Editing a nanobody against a Microgenomates nucleotide-binding protein

The target is a nucleotide-binding protein from the Microgenomates group: MIRVVLDTNVLISALISKSSAPQKLYRAFTKQRFLLIASPLILEEVEDVINRERLIKYHKLTPKQRRIMEQLAELSYVVLGTVSSEELVVQRDPEDDKFLWCAIEGKADYIISGDHHLLDLKEYEGVKILSPHDFLTILEKNQ

The starting nanobody, numbered sequentially rather than by an antibody scheme: DVQLQASGGGSVQAGGSLRLSCVASQNISTFLFMGWYRQVPGSQRERVALIFNDRTDYAGSVEGRFTISRDNAKNSIYLQMNNLKPEDSAVYYCRALLYLSYWGQGTQVTVSS

In silico complex, binder last:
């Protein structure tokens, strides 16, 4: 099974966007055409983004948002998050290093990102970095 | 259902210290992470510190001054806050992620000049 890290924007787009390409990615995820690899830092960011209107008095996700987080927990492989590096790899956007660490710890085949800082690396320690478009092409070739 | 009880807030002069506690209703080793967040009225909640497995992560503004720790026997995490500054004044919340997040009620920290 293909093991994949999605950057936060790609993952959020797949989970909530009504557009055709994000929906193809979401269907592939729910049908286990690939295994989503995640980490505690990635899941924190995902929950925060989908609940961005949250104030202190709104401690509860909507039913749709709750279902999204439940699907992530059920269908994802969540690494312990113990792999890291003291040296920054993505110097222009150091917060992107969490996707590299997650991919290494989870032995991912791909990191999927639209971020040029990540895409310009092309590969990191055996993990290939692809655009969402290129990844969907791979999934479509594999039936 | 998971419940979190945060405590230890209060008023202190700049340069002082406070220790926050958060007690969970279940074994904290079952969470993917726990952490501390803070919020000033009218702003979004911001992360202060996370703890998961053998790793901690801090906001840059508190690194070197704040220390998150846990005690599995007491189902608790702590935030030791040293060298407090007026800009640290906020309501502090603990968070625990299982399959979704659970939040404690806030505890107010007020740092005066």
């Amino acid at each position: 099974m293909i093991r994949v890290v999605l950057d936060t924007n790609v993952l959020i787009s797949a989970l909530i966007s009504k557009s055709s390409a994000p929906q193809k990615l979401y269907r592939a995820f729910t049908k286990q055409r690939f295994l989503l690899i995640a980490s505690p830092l990635i899941l924190e960011e995902v929950e925060d983004v989908i609940n961005r209107e949250r104030l202190i008095k709104y401690h509860k996700l909507t039913p749709k948002q709750r279902r999204i987080m439940e699907q992530l927990a059920e269908l994802s492989y969540v690494v312990l998050g113990t792999v890291s590096s003291e040296e920054l790899v993505v110097q222009r956007d150091p917060e992107d290093d969490k996707f590299l660490w997650c991919a290494i710890e989870g032995k991912a085949d791909y990191i999927i990102s639209g971020d040029h800082h990540l895409l310009d690396l092309k590969e990191y320690e055996g993990v290939k970095i692809l655009s969402p478009h290129d990844f969907l092409t791979i999934l479509e070739k594999n039936q | 259902d998971v419940q979190l009880q945060a405590s230890g807030g209060g008023s202190v002069q700049a340069g002082g210290s406070l220790r926050l506690s958060c007690v969970a209703s279940q074994n904290i080793s079952t969470f993917l992470f726990m952490g501390w967040y803070r919020q000033v009225p009218g702003s979004q909640r911001e992360r202060v510190a996370l703890i998961f497995n053998d790793r901690t992560d801090y906001a840059g503004s508190v690194e070197g001054r704040f220390t998150i720790s846990r005690d599995n026997a007491k189902n608790s995490i702590y935030l030791q806050m040293n060298n407090l500054k007026p800009e640290d004044s906020a309501v502090y919340y603990c968070r625990a992620l299982l399959y979704l997040s659970y939040w404690g009620q806030g505890t107010q920290v007020t740092v005066s000049s």

All structures and binding outcomes described here are computational predictions, and none has been measured.

1. With p.Leu32Val in CDR1, computed binding goes up, and the edit is kept. Leucine rests against target Val78, whereas valine meets target Pro40. The shorter side chain may fit this hydrophobic surface more easily.

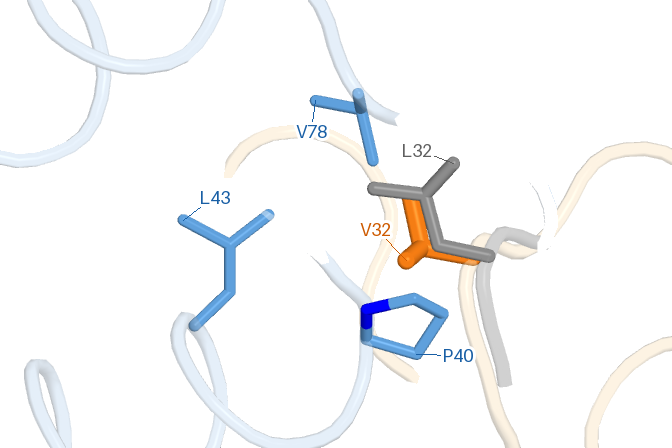
The edit p.Leu32Val, with the old side chain gray, the new one orange, and target Pro40, Leu43 and Val78 blue. Only one of the repeated predictions is pictured each time, with dashes for its possible hydrogen bonds; the text goes by what most predictions agree on, which may be fewer bonds.

2. The CDR3 pair p.Arg95Lys + p.Leu97Phe scores far above the best design so far and is carried forward. The pose shifts, and binder residue 95 trades salt bridges with target Glu47 and Asp48 for pairing with Glu44. Phenylalanine, like leucine, lies against target Leu43. Better charge placement or a broader hydrophobic face could explain the gain, but neither edit is tested alone.

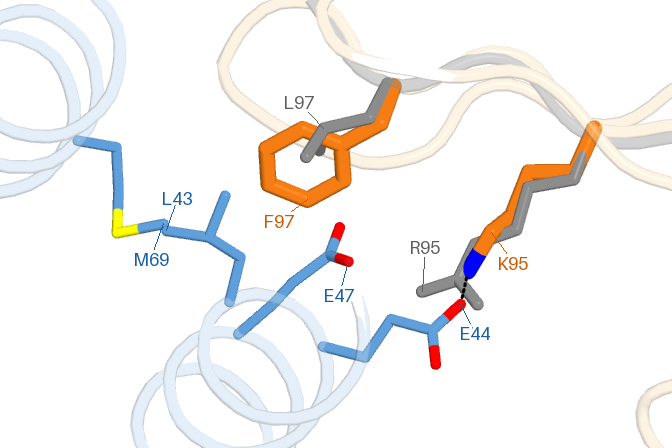
The edits p.Arg95Lys + p.Leu97Phe near target Leu43, Glu44 and Glu47, with the old binder overlaid on the new pose.

3. For p.Tyr99Phe + p.Ser101Tyr in CDR3, the predicted effect is strongly negative. Beforehand, binder Tyr99 hydrogen-bonds to target Arg66, and binder Ser101 to target Glu47. Disrupting these bonds may be costly, but the variant cannot be placed reliably, so its contacts are unknown.

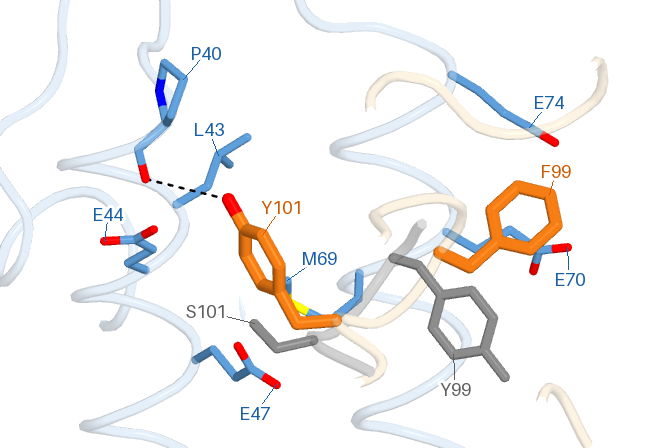
The edits p.Tyr99Phe + p.Ser101Tyr, with target Glu44, Glu47, Met69 and Glu70.

4. With p.Lys95Thr in CDR3, computed binding goes down sharply. Short, neutral threonine finds no lasting partner, and target Glu44 loses its salt bridges to both this position and framework Arg47 of the binder. This acidic patch appears to favor a long, positively charged side chain.

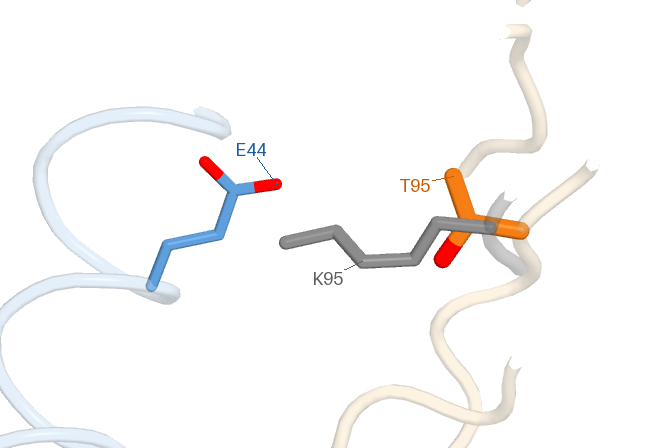
The edit p.Lys95Thr beside target Glu44.

5. The CDR2 edit p.Asp57Asn scores far below the best design so far. Asparagine keeps aspartate's contact with target Leu80, adds Thr82 and hydrogen-bonds to the Gly81 backbone. However, the pose shifts, separating binder Phe33 from target Glu44 and breaking binder Tyr99's hydrogen bond to target Arg66. Removing the charge may cost more elsewhere than it gains locally.

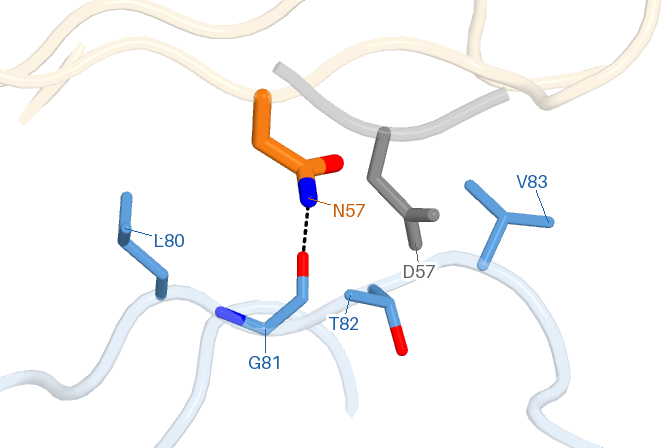
The edit p.Asp57Asn beside target Leu80, Gly81 and Thr82.

6. A nanobody carrying p.Phe33Leu in CDR1 is predicted to bind much more weakly. Phenylalanine covers target Pro40 and Glu44, and with leucine no dependable binding arrangement emerges. The flat ring may be an anchor that a branched side chain cannot replace.

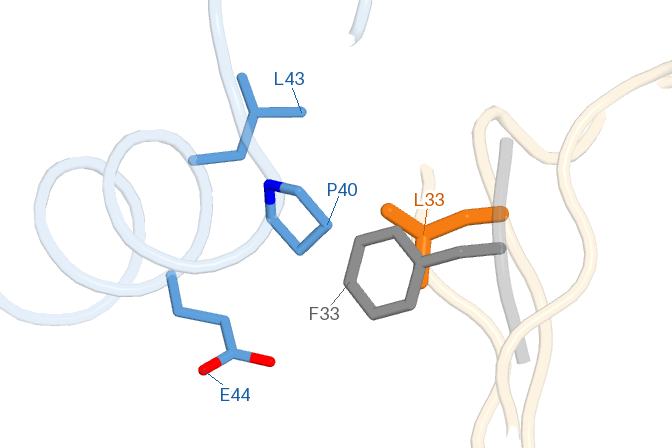
The edit p.Phe33Leu, with target Pro40, Leu43 and Glu44.

7. Combining p.Arg55Leu + p.Tyr99Ala, in CDR2 and CDR3, has a negative predicted effect. Leucine still touches target Leu80 but cannot form arginine's salt bridge with Glu105. Alanine stays against target Met69 and Glu70 but loses Arg66. Either missing polar interaction could be responsible.

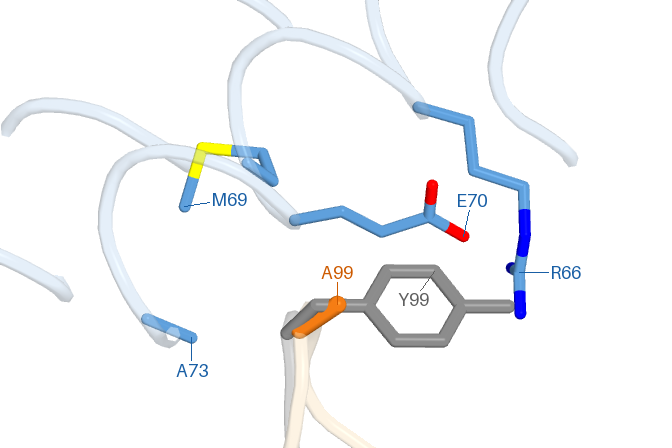
The edit p.Tyr99Ala near target Arg66, Met69 and Glu70.

8. With p.Arg55Tyr + p.Leu98Met, also in CDR2 and CDR3, computed binding goes down steeply. Tyrosine meets target Thr82, giving up Leu80 and the Glu105 salt bridge, while methionine, like leucine, only grazes target Ala73. Binder Tyr99 also loses its hydrogen bond to target Arg66. The lost polar contacts may matter, though the edits' effects cannot be separated.

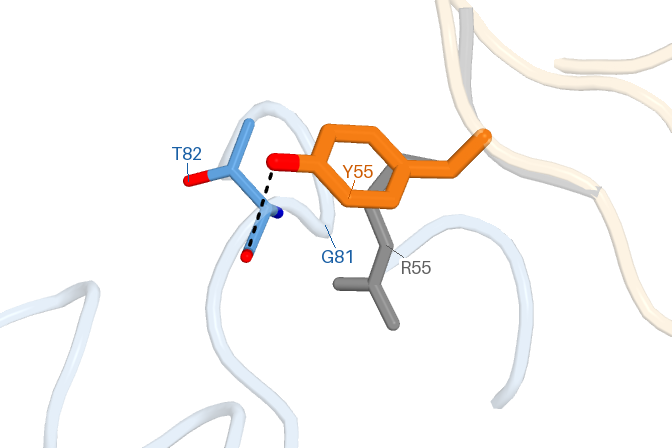
The edit p.Arg55Tyr near target Gly81 and Thr82, with the old binder overlaid on the new pose.

9. The CDR3 pair p.Tyr99Val + p.Leu100Tyr scores far below the best design so far. Valine touches target Arg66 and Glu70 but loses Met69 and the hydrogen bond to Arg66. The new tyrosine occupies leucine's place against target Glu47 and Leu61. Reduced reach at binder position 99, extra bulk at 100, or both may be at work.

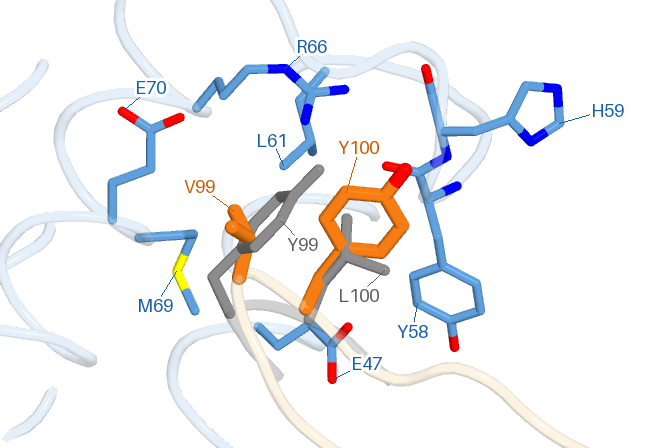
The edits p.Tyr99Val + p.Leu100Tyr among target Glu47, Leu61, Arg66 and Glu70.

10. For p.Val32Trp in CDR1, the predicted effect is strongly negative. Tryptophan retains target Val78 and also reaches Leu43 and Ala73, so wider contact does not ensure improvement. Together with step 1, this suggests that the site suits a small side chain.

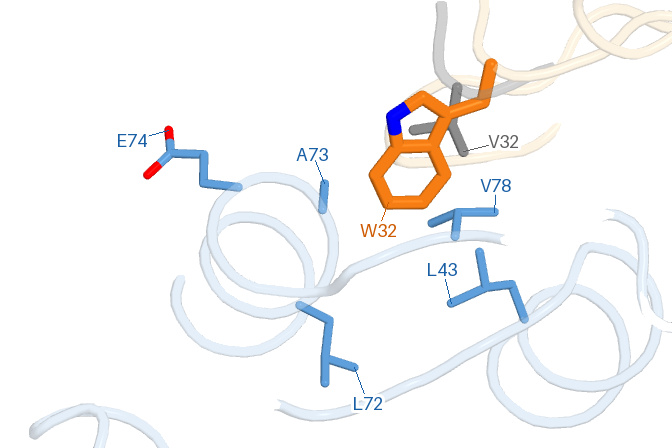
The edit p.Val32Trp near target Leu43, Ala73 and Val78.

11. The CDR1 variant p.Phe33Met is predicted to bind far more weakly. Methionine keeps target Pro40 but loses Glu44, and neighboring binder Val32 parts from target Val78. As in step 6, hydrophobicity alone seems a poor substitute for the rigid aromatic ring.

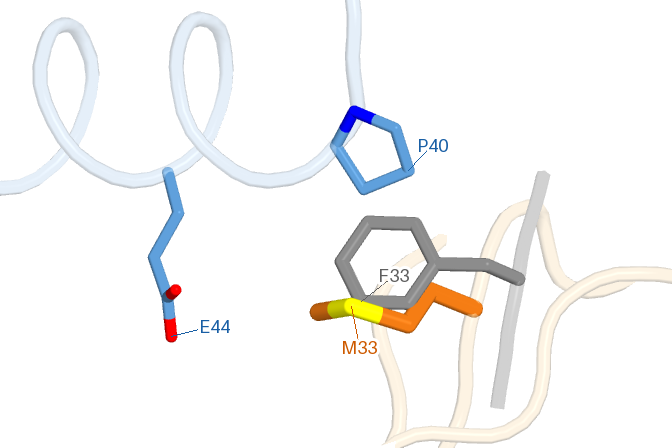
The edit p.Phe33Met beside target Pro40 and Glu44.

12. With p.Phe52Ile in CDR2, the nanobody is predicted to bind more tightly and becomes the best design so far. Phenylalanine lies along target Val78, Val79 and Leu80, whereas isoleucine touches Pro40 and Leu80. Its compact, branched shape may fit better between the target's helix and loop.

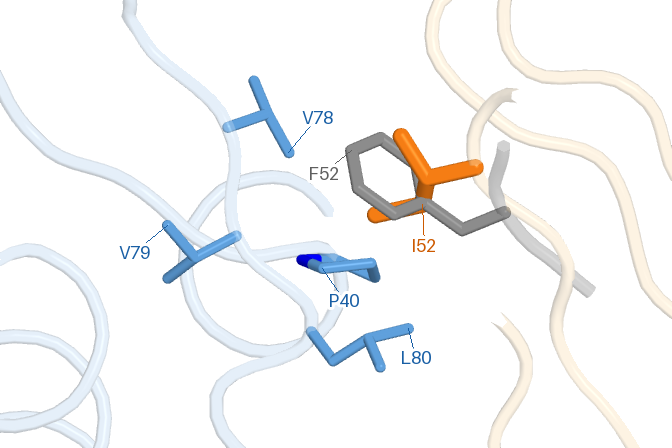
The edit p.Phe52Ile among target Pro40, Val78, Val79 and Leu80.

13. After p.Tyr99Thr + p.Leu100Asn in CDR3, computed binding goes down. Threonine keeps target Met69 and Glu70 but falls short of Leu61 and Arg66. Asparagine merely brushes target Glu47, where leucine rests against both Glu47 and Leu61. These polar replacements probably bury less surface.

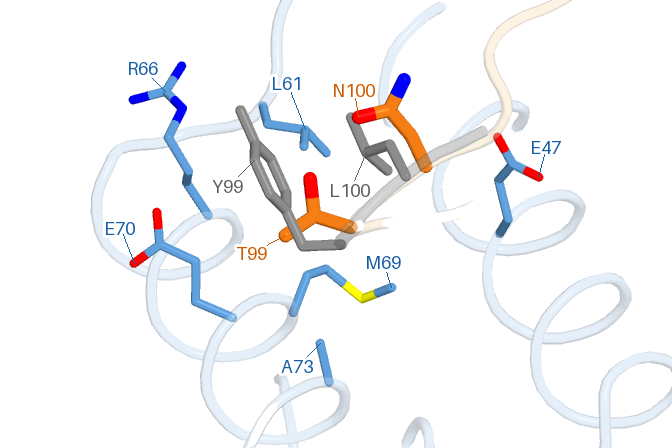
The edits p.Tyr99Thr + p.Leu100Asn near target Glu47, Leu61, Arg66, Met69 and Glu70.

14. The predicted effect of p.Ser101Gln in CDR3 is strongly negative. Serine hydrogen-bonds to target Glu47 through both backbone and side chain. Glutamine bonds to target Glu47 and Asp48 and touches Glu44, but the backbone bond disappears. Binder Tyr37 also loses its hydrogen bond to target Glu44, and binder Leu50 and Ile52 leave target Pro40. The longer side chain seems to disturb the surrounding fit.

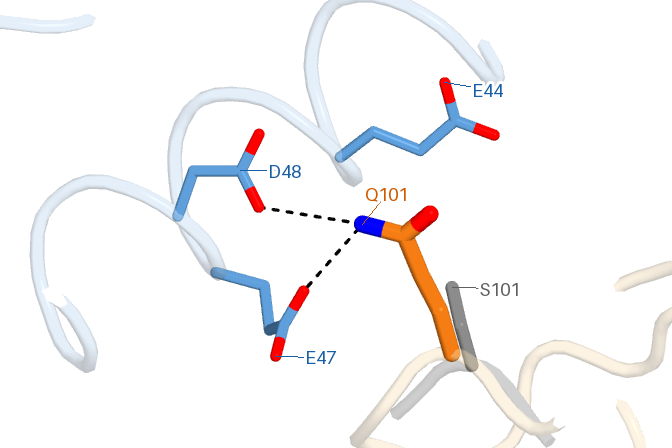
The edit p.Ser101Gln beside target Glu44, Glu47 and Asp48.

15. The CDR3 edit p.Phe97Ser scores far below the best design so far. Serine loses the ring's contact with target Leu43 and only skims Glu47. Binder Val32, Phe33 and Asp57 lose contacts too, suggesting that hydrophobic bulk here helps seat the other loops.

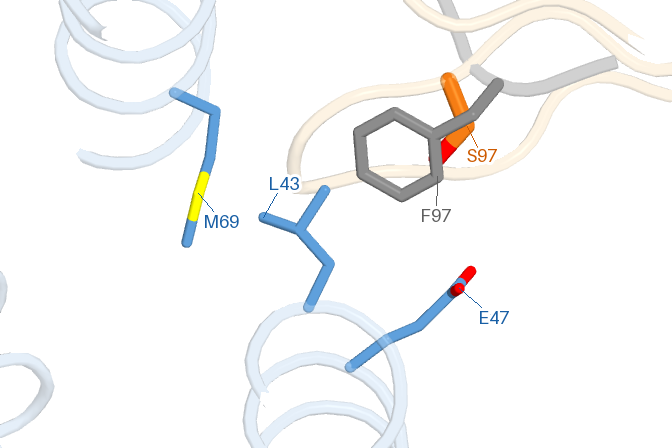
The edit p.Phe97Ser near target Leu43, Glu47 and Met69.

16. With p.Ser101Lys in CDR3, computed binding goes down. Lysine forms salt bridges with target Glu47 and Asp48, yet the losses of step 14 recur, including the backbone hydrogen bond. Complementary charge apparently does not fully offset the added length.

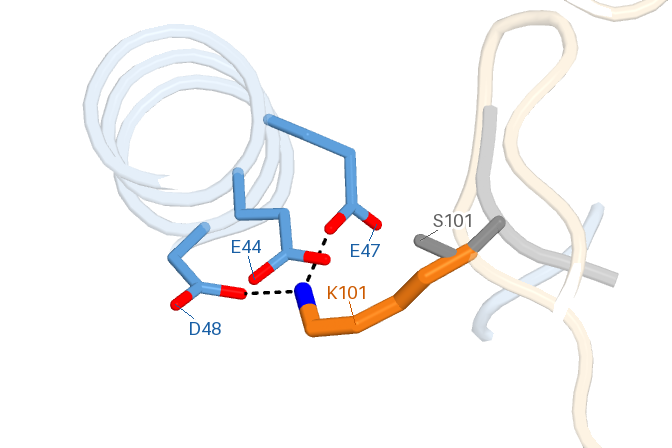
The edit p.Ser101Lys beside target Glu44, Glu47 and Asp48.

17. A nanobody with p.Asp57Tyr + p.Tyr99Lys, in CDR2 and CDR3, is predicted to bind much more weakly. The new tyrosine touches target Val83, giving up aspartate's contact with Leu80 and hydrogen bond to Thr82. Lysine gains a salt bridge with target Glu70 but leaves Leu61, Arg66 and Met69. Losses at either site may outweigh the new charge pair.

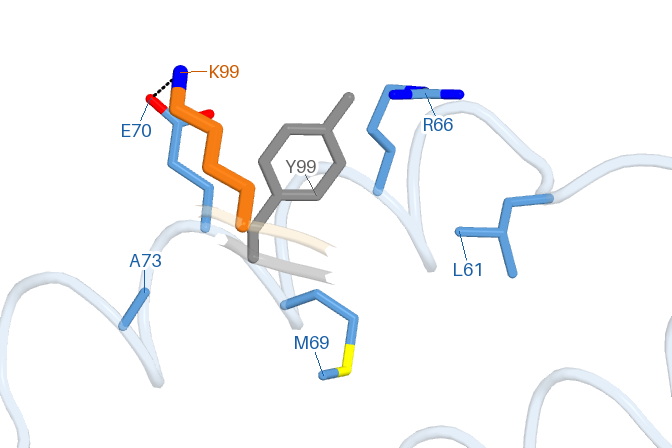
The edit p.Tyr99Lys among target Leu61, Arg66, Met69 and Glu70.

The best design overall comes from step 12 and carries p.Leu32Val + p.Phe52Ile + p.Arg95Lys + p.Leu97Phe. Its interface is modelled with confidence, and it is predicted to bind far more tightly than the starting nanobody.

Its sequence is: DVQLQASGGGSVQAGGSLRLSCVASQNISTFVFMGWYRQVPGSQRERVALIINDRTDYAGSVEGRFTISRDNAKNSIYLQMNNLKPEDSAVYYCKAFLYLSYWGQGTQVTVSS

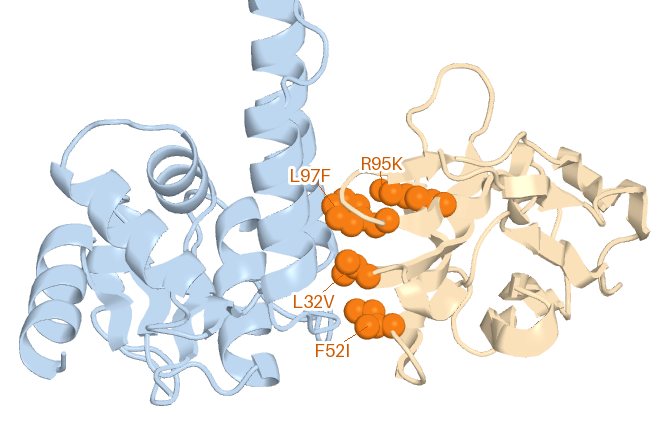
The final complex, with the target pale blue, the binder pale orange and the changed side chains as orange spheres.

The predictions favor a binder that meets the target's acidic helix with precisely placed polar groups. Binder Lys95 and Arg47 pair with target Glu44, supported by a hydrogen bond from binder Tyr37, while the small binder Ser101 holds target Glu47.

Around these, hydrophobic shape appears to matter. The favored binder sets aromatic Phe33 against target Pro40, bulky Phe97 against Leu43, small Val32 against Ala73 and Val78, and branched Ile52 between Pro40 and Leu80. It also keeps Asp57 beside target Thr82, Arg55 paired with target Glu105, and Tyr99 and Leu100 around target Leu61, although the evidence for the last three binder residues comes only from combined edits.

The predictions disfavor replacing the binder's ring at position 33, adding bulk at 32 or 101, removing the charge at 57 or 95, and putting a small polar residue at 97. Extra contacts, even salt bridges, are no assurance of better computed binding when they displace established ones.